# Side-chain edits to a minibinder against a phosphate-binding protein

The starting design was a 64-residue minibinder with three helices, and it had no reliably predicted position on its target, the substrate-binding protein of a phosphate ABC transporter from a gammaproteobacterium. Every structure here was computed, and each change in binding is a model's estimate rather than a measurement.

Target sequence: MKLAHLTFWSFLVLFSGKLWAEEFLVIVHPDSSIKEADADSIKRLYLGKTSQLLGVRLTPADLPEGNSVRDAFYEKVVDKDASQLKAYWAQLIFTGGGSPPTVQNSDQTMVQWVLAKQNSIGYVSSSANTSNVKVIYRGSQ

Starting design: MSEEERERRLRILRKLLIAYREKQGGKISEEEFQRRLAKLQDYIEGFTFEEMQKFVEEQRRKLQ

Predicted complex (target, then binder):
Amino acid sequence: MKLAHLTFWSFLVLFSGKLWAEEFLVIVHPDSSIKEADADSIKRLYLGKTSQLLGVRLTPADLPEGNSVRDAFYEKVVDKDASQLKAYWAQLIFTGGGSPPTVQNSDQTMVQWVLAKQNSIGYVSSSANTSNVKVIYRGSQ
Amino acid sequence: MSEEERERRLRILRKLLIAYREKQGGKISEEEFQRRLAKLQDYIEGFTFEEMQKFVEEQRRKLQ
Repeated sequence: MKLAHLTFWSFLVLFSGKLWAEEFLVIVHPDSSIKEADADSIKRLYLGKTSQLLGVRLTPADLPEGNSVRDAFYEKVVDKDASQLKAYWAQLIFTGGGSPPTVQNSDQTMVQWVLAKQNSIGYVSSSANTSNVKVIYRGSQ
Repeated sequence: MSEEERERRLRILRKLLIAYREKQGGKISEEEFQRRLAKLQDYIEGFTFEEMQKFVEEQRRKLQ
């Protein structure tokens, strides 16, 4: 029964696909000297521990609180869920020790902001149109 | 947002600010500060970062 085996096998593939995590891309301006970066260096920049990535001064931006791509980015790259991230930044805000990255409201706005600002870094869903920006890290939760 | 809810939020943030100052002054350890922060975490999740920044600016003026 070749048709039955094909149907069963297709079901297993579709079921397995439903278990994969949200994918995201970390992006910089196409003219940036950065080609690739590791999660730890991106983490330090996004937590405000440094203003530089691989010796290049960059301004980070975030997707909005509650965005699933944002949650995947912070869990994979920073190892913080939304509550832990809130607590981290609350401490710094209350002490004058720093401010969280500014917000770009969508993947499209993030890409446009990165294109407009050579010294910028952001992240978007892997489904976003990133053909005009440079991808320096790929991740999933 | 009601005035009562706004006042509740401000009391929560004030508790956090006080705990931070006690940590910086050596009255409580980093571990004790993190424990107090964890107790307030559910209440903190009701604030945006913008709301917290505005509160800090207001309290800094009052405490200066």

Each mutant was made from, and compared with, the best design up to that point, called the parent sequence. Residues named with numbers above 60 belong to the target, and the rest to the binder.

## Helix 2, helix 3 and the loop between them

The first mutant had histidine in place of Phe49, a helix 3 residue with no dependable contacts yet. The modelled interaction got weaker, and the edit was dropped. This mutant had no settled position either, so contacts could not explain the change.

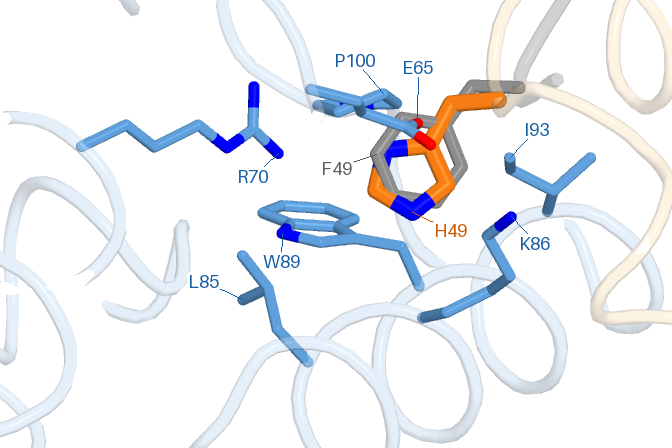
Histidine in place of binder Phe49 near target Glu65, Lys86 and Trp89, with the old side chain gray, the new one orange and target residues blue. In every panel, a dashed line is a polar contact in that particular model; some don't hold up in repeat predictions, and the text doesn't count them.

Next came lysine in place of the loop's Phe47 and tryptophan in place of Met52 in helix 3, neither of which had known partners. Predicted binding weakened, and the starting design stayed on. The placement was still uncertain, and neither edit could be singled out.

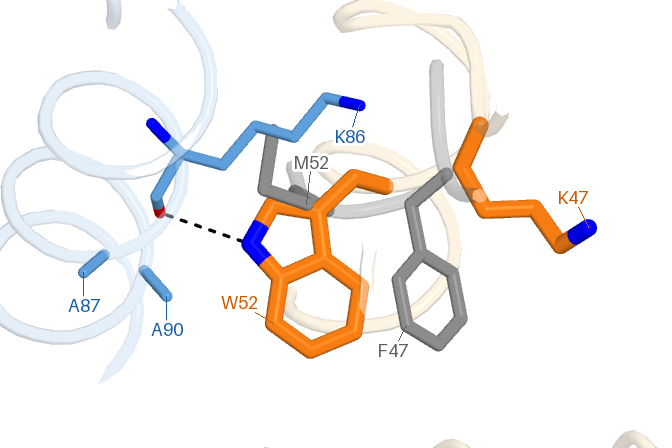
Lysine in place of Phe47 and tryptophan in place of Met52 near target Lys86, Ala87 and Ala90, with the old binder laid onto the new pose.

In helix 2, leucine went in place of Gln41, which also lacked established contacts. The modelled interaction grew stronger, making this the parent sequence. The binder now took up a defined position, with Leu41 against the target's Ala87. An alanine leaves a shallow nonpolar spot on a helix, which leucine probably covered better than a polar amide could.

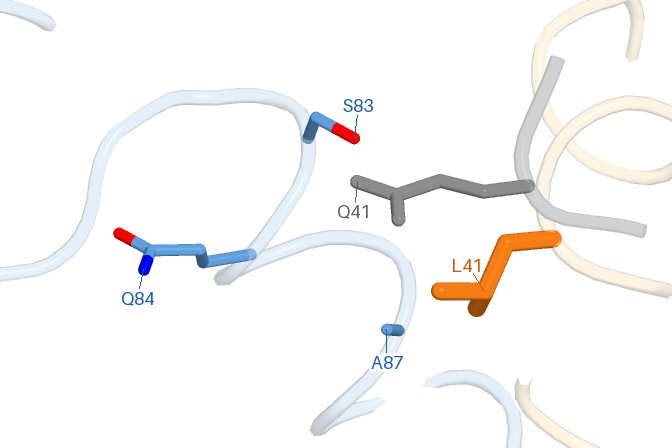
Leucine in place of Gln41, beside target Ser83, Gln84 and Ala87.

Valine was then tried in place of Phe47, whose backbone hydrogen-bonded to the target's Lys86. This weakened the modelled interaction and was not kept. The complex became uncertain again. Since valine has the same backbone groups, the ring may have been supporting the loop in this particular sequence.

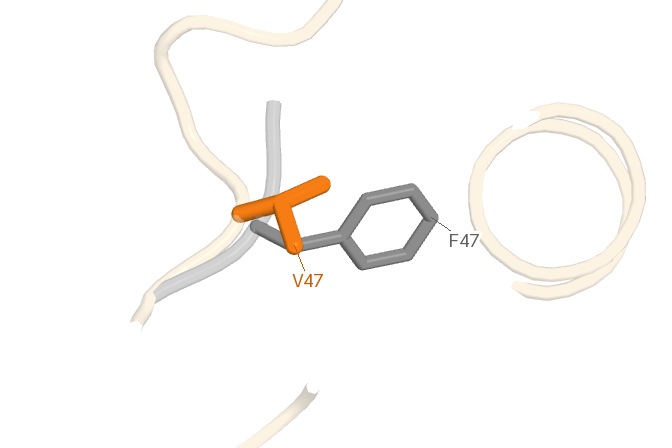
Valine in place of Phe47, with no target residue near enough to be drawn.

## Position 49 and the surface around the target's Trp89

The next edit was isoleucine in place of Phe49. The phenylalanine made a backbone hydrogen bond to the target's Glu65 and lay against Glu65, Leu85, Lys86, Trp89, Ile93 and Pro100. The modelled interaction strengthened, and the edit was carried forward. Ile49 kept all of this except Ile93, while the binder's Leu40 reached Ala90 and Phe94 and its Thr48 met Glu65. A more compact hydrophobic side chain may have let its neighbours settle closer.

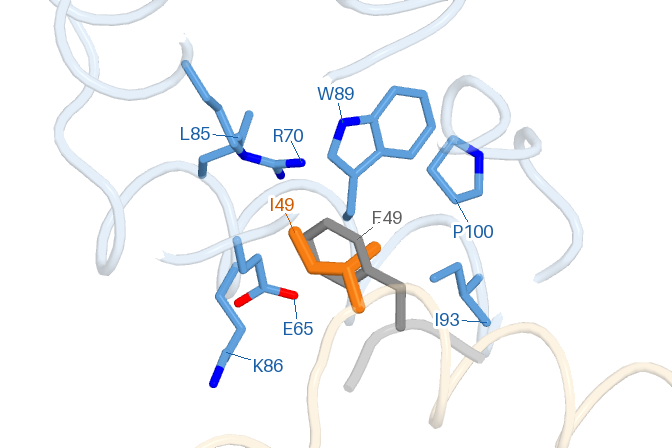
Isoleucine in place of Phe49, among target Glu65, Leu85, Lys86, Trp89, Ile93 and Pro100.

Leucine in place of Ile49 followed, changing only the branching of the side chain that sat against the target's Leu85, Trp89 and their neighbours. Predicted binding became much weaker, so isoleucine stayed. Leu49 traded Leu85 for Ile93, and the new Leu40 and Thr48 contacts disappeared. In this background, shape apparently mattered as well as hydrophobicity.

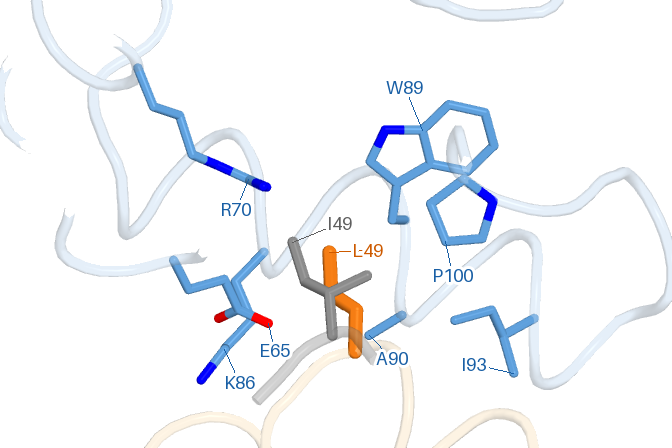
Leucine in place of Ile49, with target Glu65, Lys86, Trp89, Ile93 and Pro100.

Another mutant combined leucine in place of Ile49 with leucine in place of Glu22, isoleucine in place of Leu37 and asparagine in place of Glu45. Ile49 occupied the site by Trp89, Leu37 touched the target's Gln91, and neither glutamate had a lasting partner. Here the modelled interaction got stronger, and all four edits entered the parent sequence.

Leu49 made the same contacts as in the single mutant, the backbone of Asn45 hydrogen-bonded to Lys86, and Leu22 and Ile37 stayed clear of the target. The binder's Tyr20 and Arg21 gained contacts with Phe94, although some to Thr95 and Ala90 were lost. The other three edits evidently offset the leucine's cost as a group, but their separate shares were unknown.

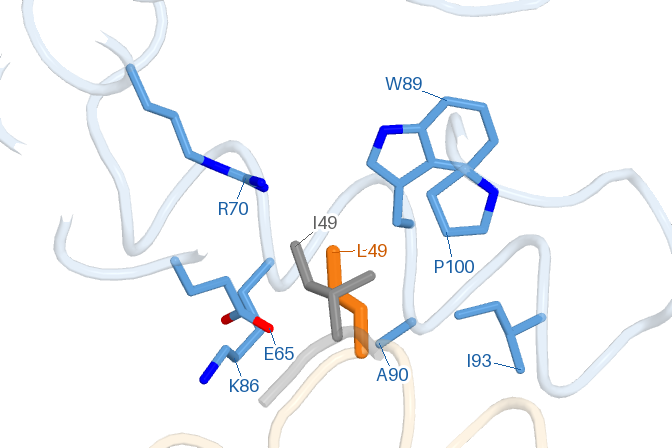
Leucine in place of Ile49 in the four-edit mutant, with target Glu65, Lys86, Trp89, Ile93 and Pro100.

Arginine was put in place of Leu49, which rested on the target's Glu65, Lys86, Trp89, Ile93 and Pro100. The result was a far weaker modelled interaction, and the edit was discarded. No trustworthy complex emerged. Despite the nearby Glu65, a long charged side chain probably fitted poorly on this largely nonpolar surface.

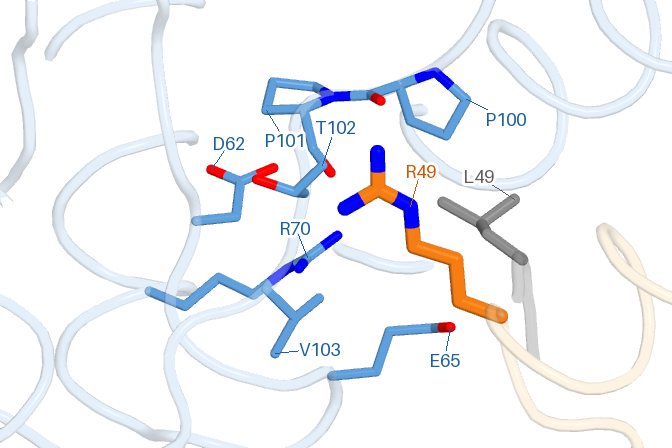
Arginine in place of Leu49, laid onto the earlier design's pose near target Asp62, Glu65, Arg70 and Pro100.

## Helix 1 and the loop, facing the target's Phe94 and Lys86

Glutamine in place of Leu16 was paired with valine in place of Phe47. Leu16, in helix 1, leaned on the target's Phe94, and the backbone of Phe47 bonded to Lys86. Modelled binding weakened sharply, and neither edit was kept. The binder lost its defined position. Setting a polar amide against an aromatic ring was a plausible cause, but the valine could have contributed too.

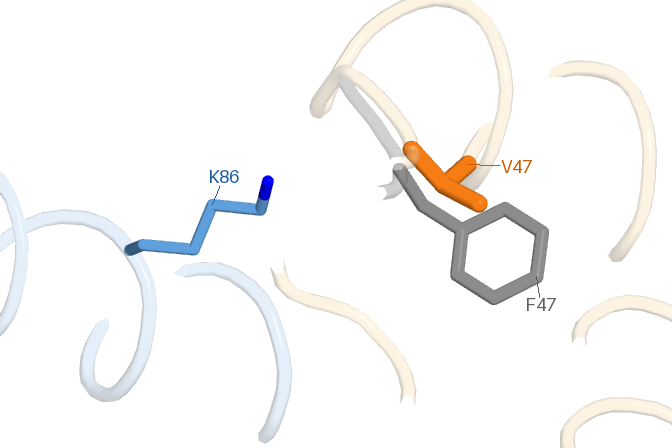
Valine in place of Phe47 in the double mutant, near target Lys86.

The following mutant carried phenylalanine in place of Asn45, another loop residue bonded to the target's Lys86 through its backbone. The modelled interaction was much weaker, and asparagine remained. Again the model could not place the binder with confidence. Asparagine readily adopts unusual turn conformations, so a bulky aromatic residue may have disturbed the loop's shape.

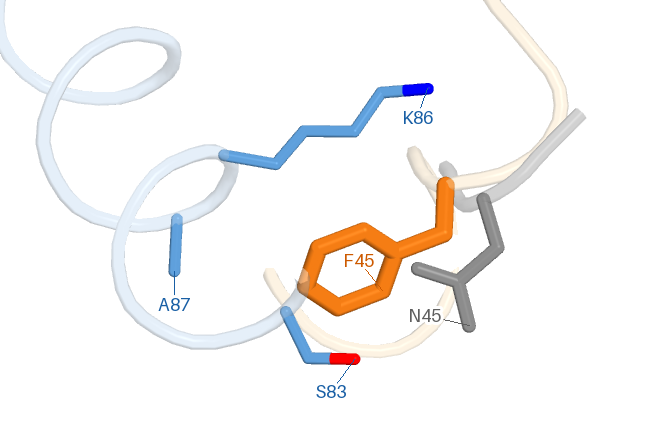
Phenylalanine in place of Asn45, near target Ser83, Lys86 and Ala87.

Methionine went in place of Leu13, which only grazed the target's Phe94. The modelled interaction was essentially unchanged, as the parent sequence stayed in use. Met13 brushed Phe94 just as lightly, and the binder's Arg21 picked up a contact with Thr95. A similar side chain at the rim probably had little to alter.

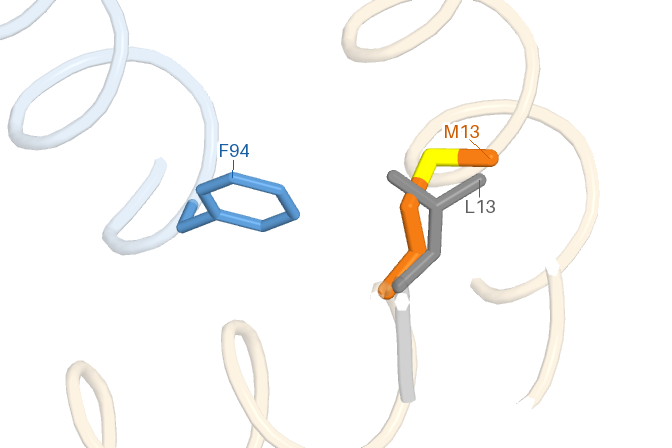
Methionine in place of Leu13, next to target Phe94.

Then came alanine in place of Tyr20 together with valine in place of Phe47. Tyr20 spanned the target's Gln91, Phe94 and Thr95, while Phe47 had its backbone bond to Lys86. A stronger modelled interaction followed, and both edits were adopted.

Ala20 still touched Phe94 and Thr95, and Val47 preserved the bond. From helix 2, Phe33 now reached Gln91 and Thr95, and Ile37 reached Gln91, though Arg21 lost its hydrogen bond to Phe94 and Met52 left Ala90. Removing the tyrosine ring may have made room for helix 2. Alanine was never tested alone, however, and valine only in an earlier background, so the credit belonged to the pair.

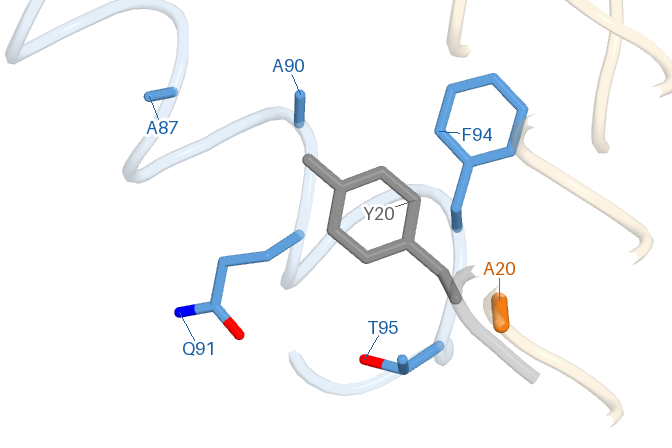
Alanine in place of Tyr20, facing target Gln91, Phe94 and Thr95.

## Helix 3 and the flanking helices

Histidine was tried in place of Leu49, still seated on the target's Glu65, Lys86, Trp89, Ile93 and Pro100. The modelled interaction got far weaker, so leucine was retained. His49 held most of those contacts but lost Ile93. The binder's Met52 regained Ala90, but Leu41 slipped off it and Asn45 no longer bonded to Lys86. A flat, polar ring probably suited the site poorly and unsettled the adjoining loop.

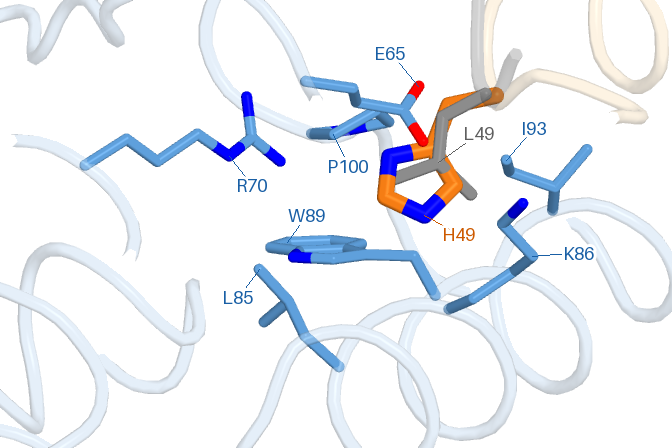
Histidine in place of Leu49, among target Glu65, Lys86, Trp89, Ile93 and Pro100.

One mutant brought together tyrosine in place of Ala20, glutamine in place of Leu41, phenylalanine in place of Val47 and methionine in place of Leu49. Ala20 touched the target's Phe94 and Thr95, Leu41 covered Lys86, Ala87 and Ala90, Val47 bonded to Lys86, and Leu49 filled the site by Trp89. Predicted binding fell steeply, and the set was rejected.

Gln41 made no lasting contact, Phe47 kept the backbone bond, and Met49 reached Leu85 but no longer packed against Glu65 or Ile93. Tyr20 returned to Gln91 as Phe33 and Ile37 left it. This fitted the earlier readings of positions 20 and 41 without isolating either.

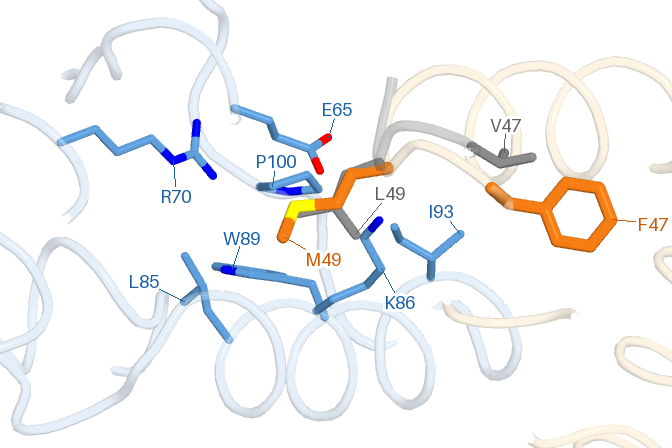
Methionine in place of Leu49 and phenylalanine in place of Val47, with target Glu65, Leu85, Lys86 and Trp89.

Serine in place of Leu49 was combined with arginine in place of Glu50, which skimmed the target's Glu65 beside the leucine's seat on Trp89. This pair greatly weakened the modelled interaction and was set aside. The binder's position became uncertain. Serine probably left the nonpolar site unfilled, though the charge reversal was not tested separately.

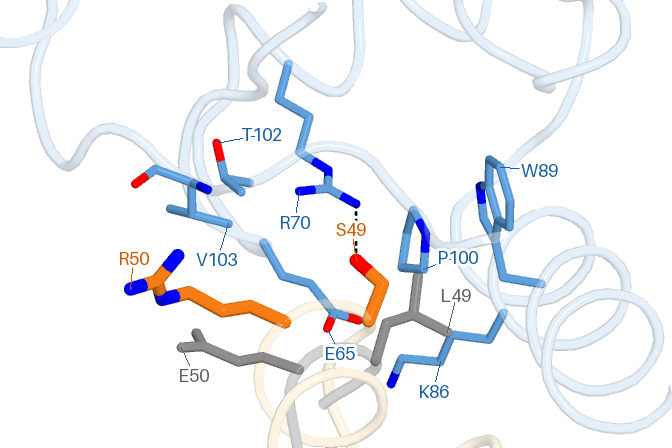
Serine in place of Leu49 and arginine in place of Glu50, near target Glu65, Arg70, Trp89 and Pro100.

Tyrosine in place of Ala20 appeared again, with lysine in place of Gln34, glutamate in place of Tyr43 and arginine in place of Gln53. Ala20 sat on the target's Phe94 and Thr95, Gln34 just reached Gln91, Tyr43 had no regular partner, and Gln53 lay on Ile93 and Pro100. The modelled interaction came out much weaker, and none was carried forward.

Tyr20 kept the alanine's partners, Lys34 met Gln91 and Glu43 stayed clear, while Arg53 only brushed Ile93 and Ser99. The binder's Glu30 gained a hydrogen bond to Gln91, but Leu17 lost Phe94 and Gln24 lost Thr95. The tyrosine may have pushed helix 1 away, although the other edits could share the blame.

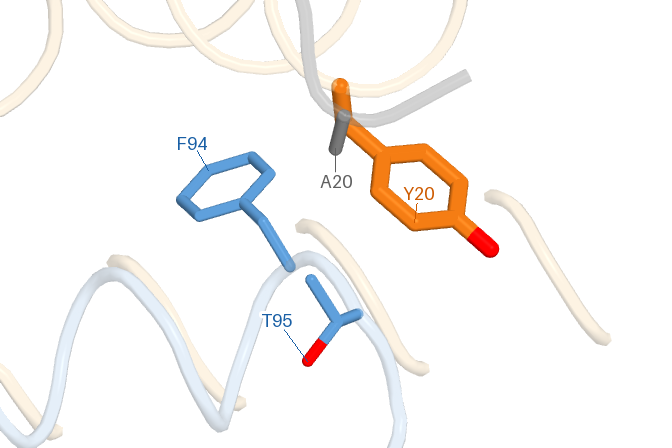
Tyrosine in place of Ala20, against target Phe94 and Thr95.

Another set comprised methionine in place of Leu16, alanine in place of Leu17, arginine in place of Glu30 and alanine in place of Leu41. Leu16 and Leu17 both pressed on the target's Phe94, Glu30 lightly touched Gln91, and Leu41 spanned Lys86, Ala87 and Ala90. The modelled interaction weakened, so the parent sequence stood.

Met16 and Ala17 still met Phe94, Arg30 had no steady partner, and Ala41 reached only Ala87. Helix 2 gained contacts with Ser83, Ala90 and Gln91, but Asn45 lost its bond to Lys86 and Ala20 left Thr95. Reduced hydrophobic coverage was a likely cause, though no single edit was isolated.

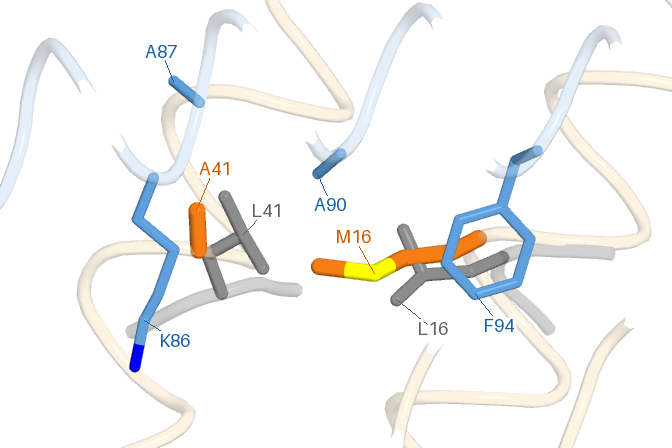
Alanine in place of Leu41 and methionine in place of Leu16, with target Lys86, Ala87, Ala90 and Phe94.

## The whole interface

The best design was the mutant that introduced Ala20 and Val47, and it also carried Leu22, Ile37, Leu41, Asn45 and Leu49. Its modelled interaction was far stronger than that of the starting design, and its interface was predicted with confidence.

Final design: MSEEERERRLRILRKLLIAARLKQGGKISEEEFQRRIAKLLDYINGVTLEEMQKFVEEQRRKLQ

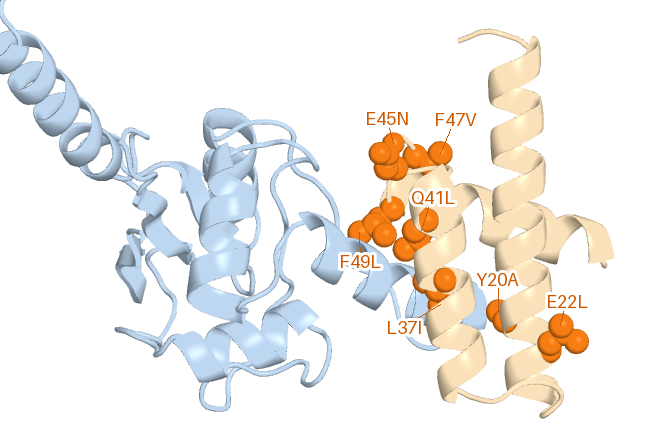
The whole final complex, with the target pale blue, the binder pale orange and side chains that differ from the start as orange spheres.

The predictions favored hydrophobic coverage of the target's helical face from Lys86 to Thr95. Binder position 49 needed a branched aliphatic side chain by Trp89 and Pro100, with its backbone bonded to Glu65. Isoleucine did better in the direct comparison, and leucine came through only with accompanying edits. Position 41 favored leucine over the target's Ala87 and Ala90, while the binder's Leu16, Leu17, Met52, Phe55 and Val56 surrounded Phe94.

Around that core, the models favored a loop offering backbone hydrogen bonds to Lys86 from Asn45 and Val47. Alanine at position 20, adopted alongside Val47, appeared to leave room for Phe33 and Ile37 at Gln91, with Gln24 bonding to the backbone of Thr95. The predictions argued against polar or charged residues at position 49 and phenylalanine at 45 and, less directly, against polar or smaller replacements for the leucines at 16, 17 and 41.